# Design review of a minibinder against an Alphaproteobacteria invasion protein

The target is an invasion protein from Alphaproteobacteria.

Target sequence: MRRLVWLSTVLMATFVAITPLYGEDAAAGKVAAPSQLSETYEDWSVACAEADGKKHCILSQQQFHKSGQHVLTLELRPAENAGLAGSLALPFGLYLEKGVTLGVDEATGGKPTPFRTCLPIGCIVSLTFTEGTVALLRSGTALKIGAFASDTEKNVTFSVSLKGFAAALDRVLALSGKA

Starting binder sequence: DEKEKIRELKEILLKKKKSVKNKEIREELLRLYKLLEKEEDFEEVYAQVNNFVYRHASEFPIPVLNAFGDFQMRVFLETGDDEDFNADISKTQQ

Predicted structure:
């Protein structure tokens, strides 16, 4: 456990704190506003990058097990009608034909969502959340993902913490001009 | 049994080594294999393998990654966490 620590030291980072400034504002009138940004809201990260004059921001969560195994990466961005769109990368070793079930807090039931493809980083499920689902995520504790191991067919449940989700989403919306 | 996991992981490392031509990657896989031969700490070497393979995942064919994933999932499930894949959420590190 602490052996697998490598652990472990999760960083902390950092970034934003000192920011920037790029400096800081200082410089020259705060204008040197950064074209990139990285912030943390409890269990969620917000990142932005500018391309072609447009700022693109997402909120995300990535998990690793203490054994070093990548557990999941979930990336979400604003979509139409106050919804969210994005992708969920899950580890190899899952029964792809059975897809995954998603639920806020108690249930992983419901109609399975299929995997789209597998890439070197993991097997991808494309996600689209309606405004109603976003409201559940803002008030929930965890997004539960139900799947099956390919080899043993045993149930495997992944849990995405929603601590900080609402704040991270609000920040992404503000940075994207959708306040 | 830890000895069985060591044996399986060694076999996996040989398959991964055969699946790539990049010299530096093959050399690191061989180094990890040799650590397992010394029967040091399975957990320590396993963590190094997991980290290395994730950082270089694009160098491996998908079927090779999938076969390793089956092993990873079996090891995880043997710890009794079969109801939840309950990882400590560390701050996202890049």
């Amino acid at each position: 456990m602490r052996r697998l620590v490598w652990l472990s030291t999760v960083l902390m980072a950092t970034f934003v704190a000192i920011t920037p400034l790029y400096g800081e504002d200082a410089a020259a009138g705060k204008v040197a506003a950064p074209s990139q940004l990285s912030e943390t809201y409890e269990d969620w990260s917000v990142a932005c990058a500018e391309a072609d004059g447009k700022k693109h921001c997402i909120l995300s969560q990535q998990q690793f097990h203490k054994s070093g195994q990548h557990v999941l990466t979930l990336e979400l961005r604003p979509a139409e009608n106050a919804g969210l769109a994005g992708s969920l990368a899950l580890p190899f070793g899952l029964y792809l034909e059975k897809g995954v079930t998603l639920g806020v807090d108690e249930a992983t039931g419901g109609k399975p969502t299929p995997f789209r493809t597998c890439l070197p980083i993991g097997c991808i499920v494309s996600l689209t959340f309606t405004e109603g689902t976003v409201a559940l995520l803002r008030s929930g504790t965890a997004l539960k993902i139900g799947a099956f191991a390919s080899d043993t067919e045993k149930n495997v449940t992944f849990s995405v913490s929603l601590k900080g989700f609402a704040a991270a989403l609000d920040r992404v919306l503000a940075l994207s001009g959708k306040a | 049994d830890e000895k069985e996991k060591i044996r399986e992981l060694k076999e996996i490392l040989l398959k991964k080594k055969k699946s790539v031509k990049n010299k530096e990657i093959r050399e690191e896989l061989l180094r990890l294999y040799k650590l397992l031969e010394k029967e040091e700490d399975f957990e320590e070497v396993y963590a190094q393998v997991n980290n290395f393979v994730y950082r270089h995942a694009s160098e491996f064919p998908i079927p090779v990654l999938n076969a390793f994933g089956d092993f990873q999932m079996r090891v995880f499930l043997e710890t009794g966490d079969d109801e939840d894949f309950n990882a400590d959420i560390s701050k996202t590190q890049q």

All structures here are computed, so every effect on binding is a prediction rather than a measurement.

1. The binder swaps L65->F/D70->F/D81->G/T92->W are predicted to weaken binding greatly relative to the starting sequence, which stays the parent, meaning the best design so far. Binder L65 rests against target F92 and P120, whereas F65 finds no lasting partner. F70 gains contact with target G93, but G81 and W92 only graze the target, and the binder shifts position. Losing leucine's fit on a nonpolar patch may contribute, though no swap is tested alone.

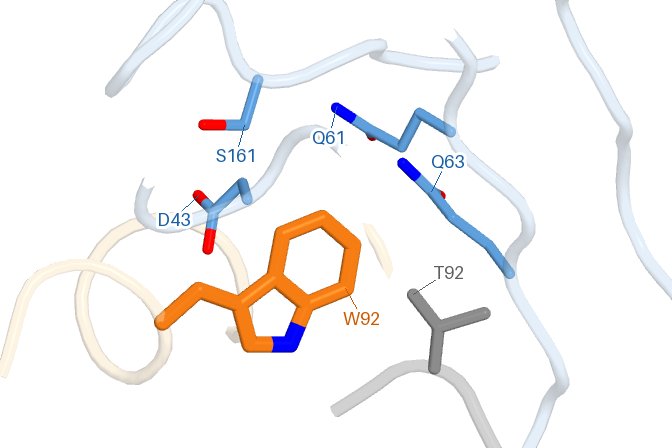
T92->W near target D43, Q61, Q63 and S161, with the old binder overlaid on the new pose, the old side chain gray, the new one orange and target residues blue. The close-ups each come from a single predicted structure, whose polar contacts are dashed; the description keeps to bonds found in a majority of the models.

2. I62->K/L65->S/N66->L/S90->P is predicted to destabilize the complex. Binder I62 covers target F92, L119 and P120, while K62 merely brushes C118. S65 keeps target F92 but loses P120, L66 stays on F92, and P90 meets target F64. Placing a charge and a small polar group against a hydrophobic surface probably costs more than the added contacts return.

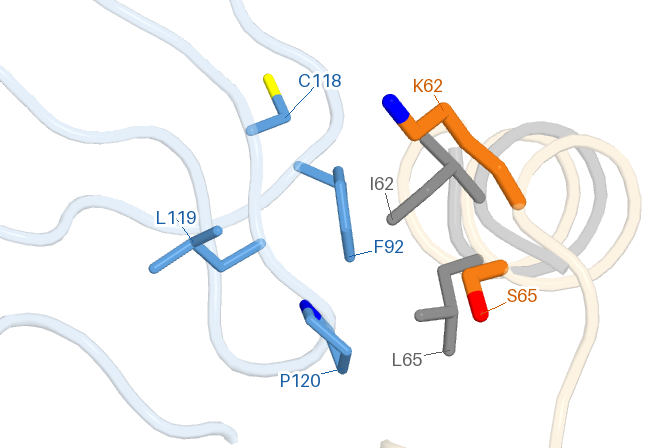
I62->K/L65->S beside target F92, C118, L119 and P120.

3. With Y46->L/Q72->T/F76->Y, binding is predicted to weaken sharply. In the parent, these binder positions lie against target S67, Q69 and H65, respectively. The new design cannot be placed reliably on the target, so its contacts offer no explanation. Disturbing several supports along one short stretch of the target may be too much.

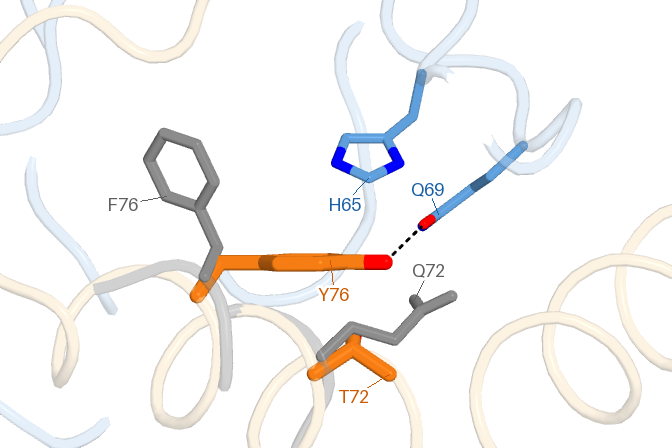
F76->Y/Q72->T with target H65 and Q69.

4. D70->R/S90->I/K91->Y/T92->G is predicted to strengthen binding, and this design becomes the parent. Binder D70 sits near the like-charged target D151, while R70 forms a salt bridge with it. Y91 spreads over target D43, Q61, Q63 and S161, where lysine made little contact. I90 and G92 form backbone hydrogen bonds with target F64 and Q62, and binder D88 adds one with target K66. The binder shifts, and its N66 loosens from target F92. Better charge matching and strand pairing by the binder's tail are both plausible causes, and they cannot be separated here.

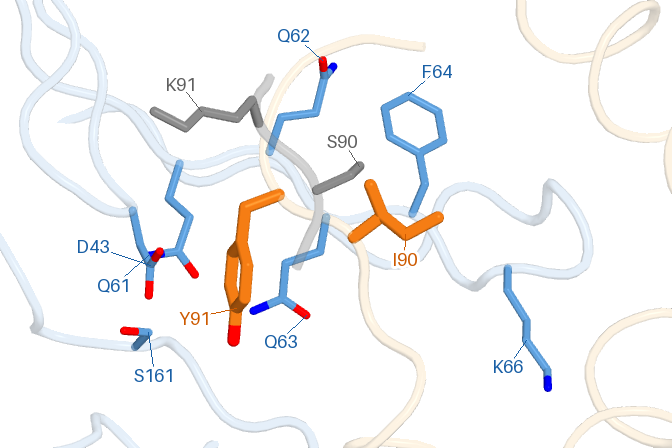
K91->Y/S90->I with target D43, Q61 to F64, K66 and S161.

5. Y46->L/N86->Y/I89->L/Y91->L is predicted to weaken binding against the new parent. L91 retains target D43 and Q61 but gives up Q63 and S161, and L89 loses target H65. L46 only skims target S67, and position 86 remains marginal. Leucine seems to cover these surfaces less well than the broad tyrosine rings do.

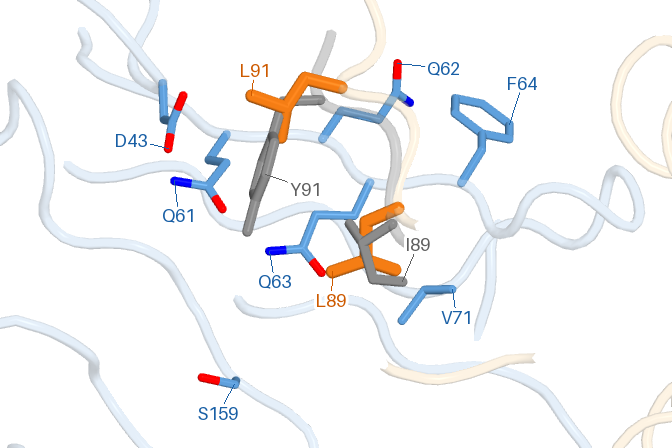
Y91->L/I89->L among target D43, Q61 to F64, V71 and S159.

6. For A57->S/I89->N/Q93->K, predicted binding is essentially unchanged, and the parent is kept. S57 holds alanine's contact with target P120, N89 drops isoleucine's contacts with target Q63, H65 and V71, and K93 hardly reaches the target. As the binder shifts, its D88 lets go of target H65 and K66, while its I62 gains target C118 and L119 and its N66 regains F92. Gains on the hydrophobic patch may offset losses along the tail.

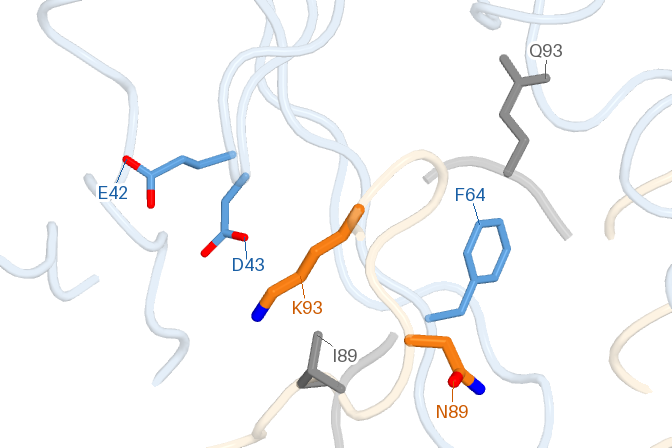
I89->N/Q93->K near target E42, D43 and F64, with the old binder overlaid on the new pose.

7. The design carrying L65->R/R70->Q/I90->P/G92->R is predicted to destabilize the complex. R65 still lies on target F92 and P120, but Q70 trades the salt bridge with target D151 for a hydrogen bond to S150. The pose moves, and the tail's backbone bonds to target Q62, F64 and K66 disappear. Proline has no amide hydrogen to donate, so it may disrupt strand pairing even though it touches target F64.

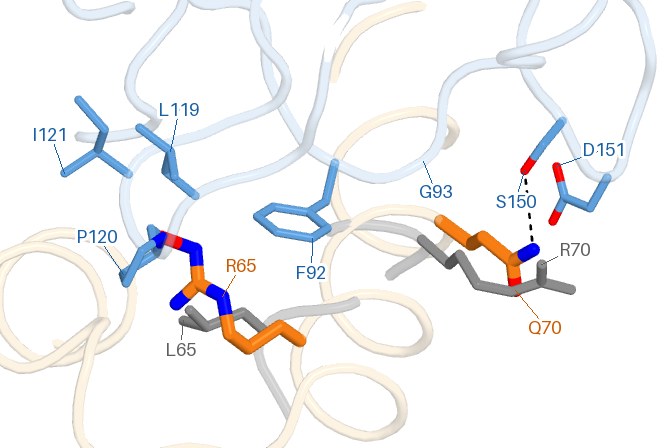
R70->Q/L65->R with target F92, G93, P120, S150 and D151.

8. A57->L/N66->F/M73->Y/L77->Y is predicted to weaken binding severely. In the parent, binder A57 sits against target P120 and M73 nestles among target P91, L94, A149 and V156, while N66 and L77 make only light contact. Every swap adds bulk, so crowding is a reasonable guess, but there is no dependable bound structure to check it against.

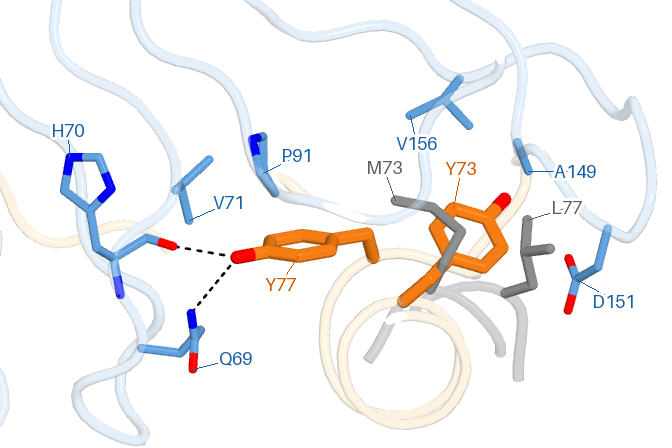
M73->Y/L77->Y with target V71, P91, A149, D151 and V156.

9. L77->E/E83->L/N86->S is predicted to stabilize the complex, and all three swaps pass into the parent. Where L77 made only glancing contact, E77 hydrogen bonds to target T152 and forms a salt bridge with K154. E83 had no regular partner, but L83 leans on target V156 and makes a backbone bond with T157. S86 stays peripheral. Binder F85 also gains target V156, though some contacts fade, including that of binder Y46 with target S67. The likely benefit is an acid facing a lysine and a nonpolar side chain facing a valine.

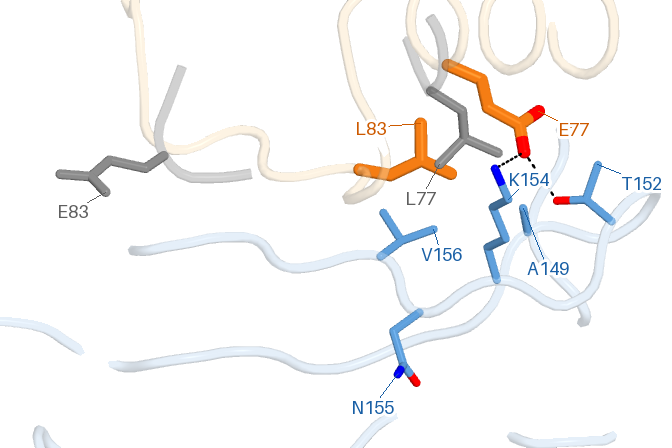
L77->E/E83->L beside target A149, T152, K154, N155 and V156.

10. N51->I/M73->F/F85->M leaves predicted stability about level and is not carried forward. I51, like asparagine, scarcely meets target G68. F73 keeps target P91, G93 and L94 and adds V156, while M85 loses V156 but retains target V71, F158 and the backbone bond to T157. Both sites appear to accept another hydrophobic residue, at least in combination.

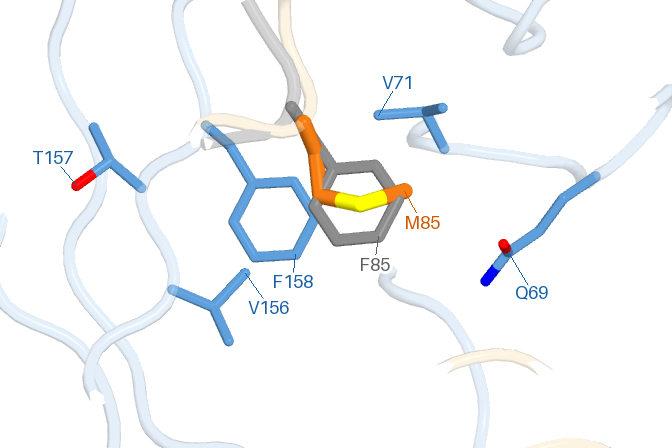
F85->M with target Q69, V71, V156, T157 and F158.

11. Binding is predicted to weaken with Y54->H/A57->S/N66->D. H54 remains against target F64 and H70 but lacks tyrosine's hydrogen bond to Q62. D66 largely withdraws from target F92, an unfavorable neighbor for a carboxylate, and binder N50 loses its bond to the target S67 backbone. S57 still touches target P120 and was tolerated in design 6, which points tentatively to the other two swaps.

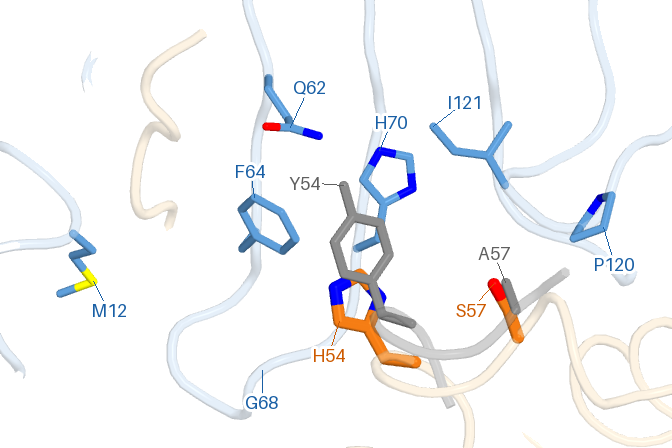
Y54->H/A57->S near target Q62, F64, H70 and P120.

12. Y54->F/I62->V/L83->N is predicted to leave binding much the same, so the parent stands. F54 loses the hydrogen bond to target Q62, and V62 loses steady contact with the hydrophobic patch. N83 preserves leucine's contacts and adds a hydrogen bond to the backbone of target N155, while binder M73 gains target A149 and V156. Either the gains compensate or the lost contacts are dispensable. Position 83 apparently need not be hydrophobic.

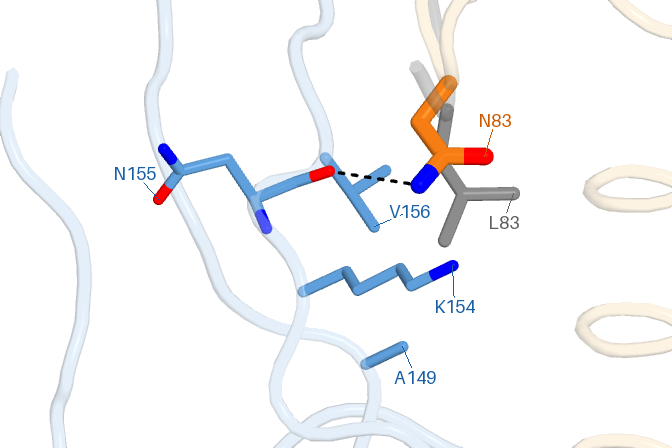
L83->N beside target A149, K154, N155 and V156.

13. Y46->L/N51->I/F85->M/Q93->E is predicted to destabilize the complex. M85 again loses target V156, while the other swapped positions touch the target only faintly before and after, so the contacts explain little. I51 and M85 were tolerated in design 10, which casts suspicion on L46 or E93, unless F73 was compensating there.

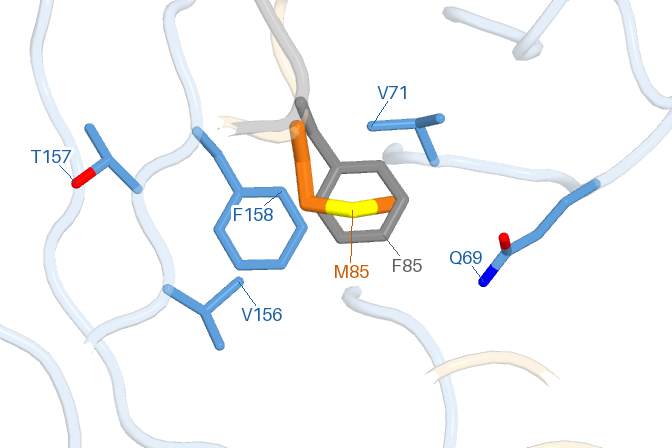
F85->M among target Q69, V71, V156, T157 and F158.

14. The swaps A57->G/L65->K/I90->Q are predicted to weaken binding. G57 loses most of alanine's contact with target P120. K65 keeps target F92 and P120 and adds a hydrogen bond to the P120 backbone, and Q90 preserves the backbone bond to target F64. With so little contact lost, the cost may lie in glycine loosening its helix or in lysine bringing charge to a nonpolar patch.

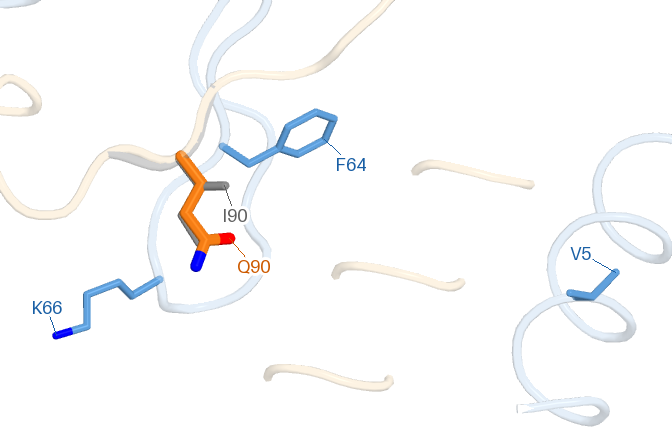
I90->Q near target V5, F64 and K66.

15. N50->T/F76->Y/I90->V is predicted to destabilize the complex markedly. In the parent, binder N50 bonds to the target S67 backbone and lies along G68 and Q69, F76 rests on target H65, and I90 pairs with target F64. No trustworthy pose emerges after the swaps. Design 3 shares both F76->Y and this result, suggesting that the added hydroxyl fits poorly, although neither design isolates it.

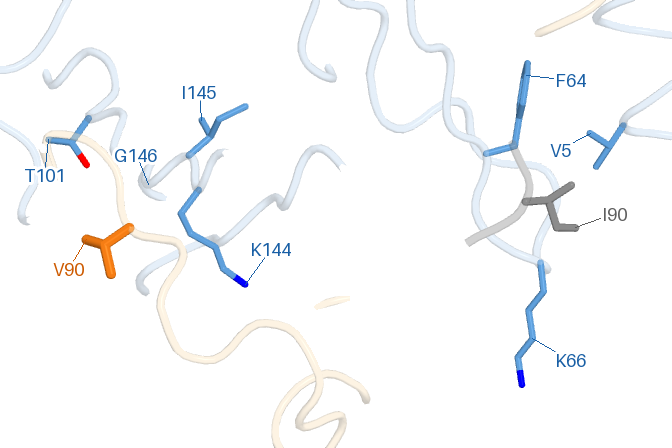
I90->V near target F64 and K66, with the variant overlaid on the parent's pose.

16. With S58->R/M73->A/L83->M, binding is predicted to weaken greatly. The parent's S58 touches target P120, its M73 sits against target P91, G93 and L94, and its L83 lies on target V156. The new design's placement is too uncertain to read contacts from. Alanine may leave a hollow at 73, or arginine may crowd target P120.

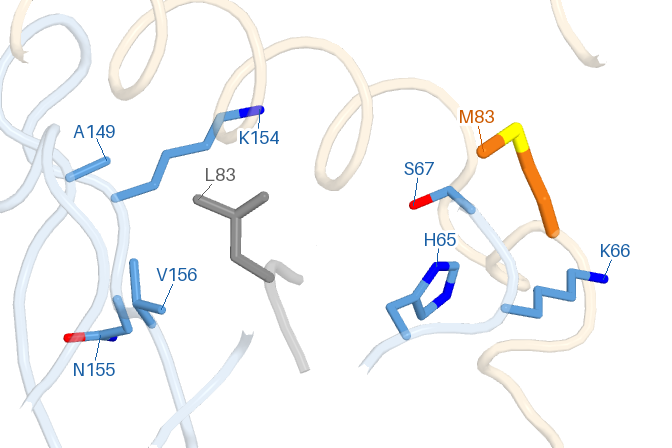
L83->M near target K154, N155 and V156, with the variant overlaid on the parent's pose.

The best design overall is design 9, which is predicted to bind far more strongly than the start. It combines D70->R/S90->I/K91->Y/T92->G with L77->E/E83->L/N86->S.

Final binder sequence: DEKEKIRELKEILLKKKKSVKNKEIREELLRLYKLLEKEEDFEEVYAQVNNFVYRHASEFPIPVLNAFGRFQMRVFEETGDDLDFSADIIYGQQ

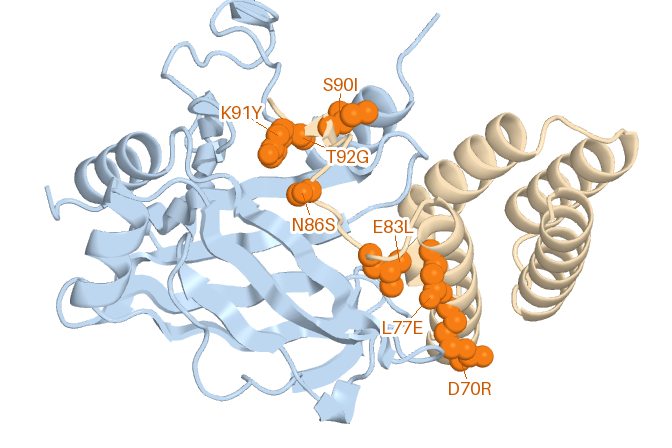
The whole final complex, with the target pale blue, the binder pale orange and side chains that differ from the start shown as orange spheres.

The predictions favor a binder that covers the target's nonpolar patches, complements nearby charges and pairs with its strands. Because swaps always come in groups, each single-position preference is an inference. Around target F92 and P120, the favored binder has small residues at 57 and 58 and aliphatic ones at 62 and 65, and every design replacing L65 fares worse. Binder positions 73 and 85 suit methionine or phenylalanine. Binder N50, tyrosine or phenylalanine at 54, and F76 support the target stretch from F64 to H70.

For charge, the predictions favor binder R70 and R74 opposite target D151, and binder E77 opposite target K154. They also favor backbone pairing from binder 83 and 85 to target T157, with leucine or asparagine at 83, and from binder 88, 90 and 92 to target K66, F64 and Q62, with tyrosine at 91 and glycine at 92. They disfavor designs with proline at binder position 90, charged residues facing target F92 and P120, alanine or tyrosine at 73, tyrosine at 76, or leucine at 46.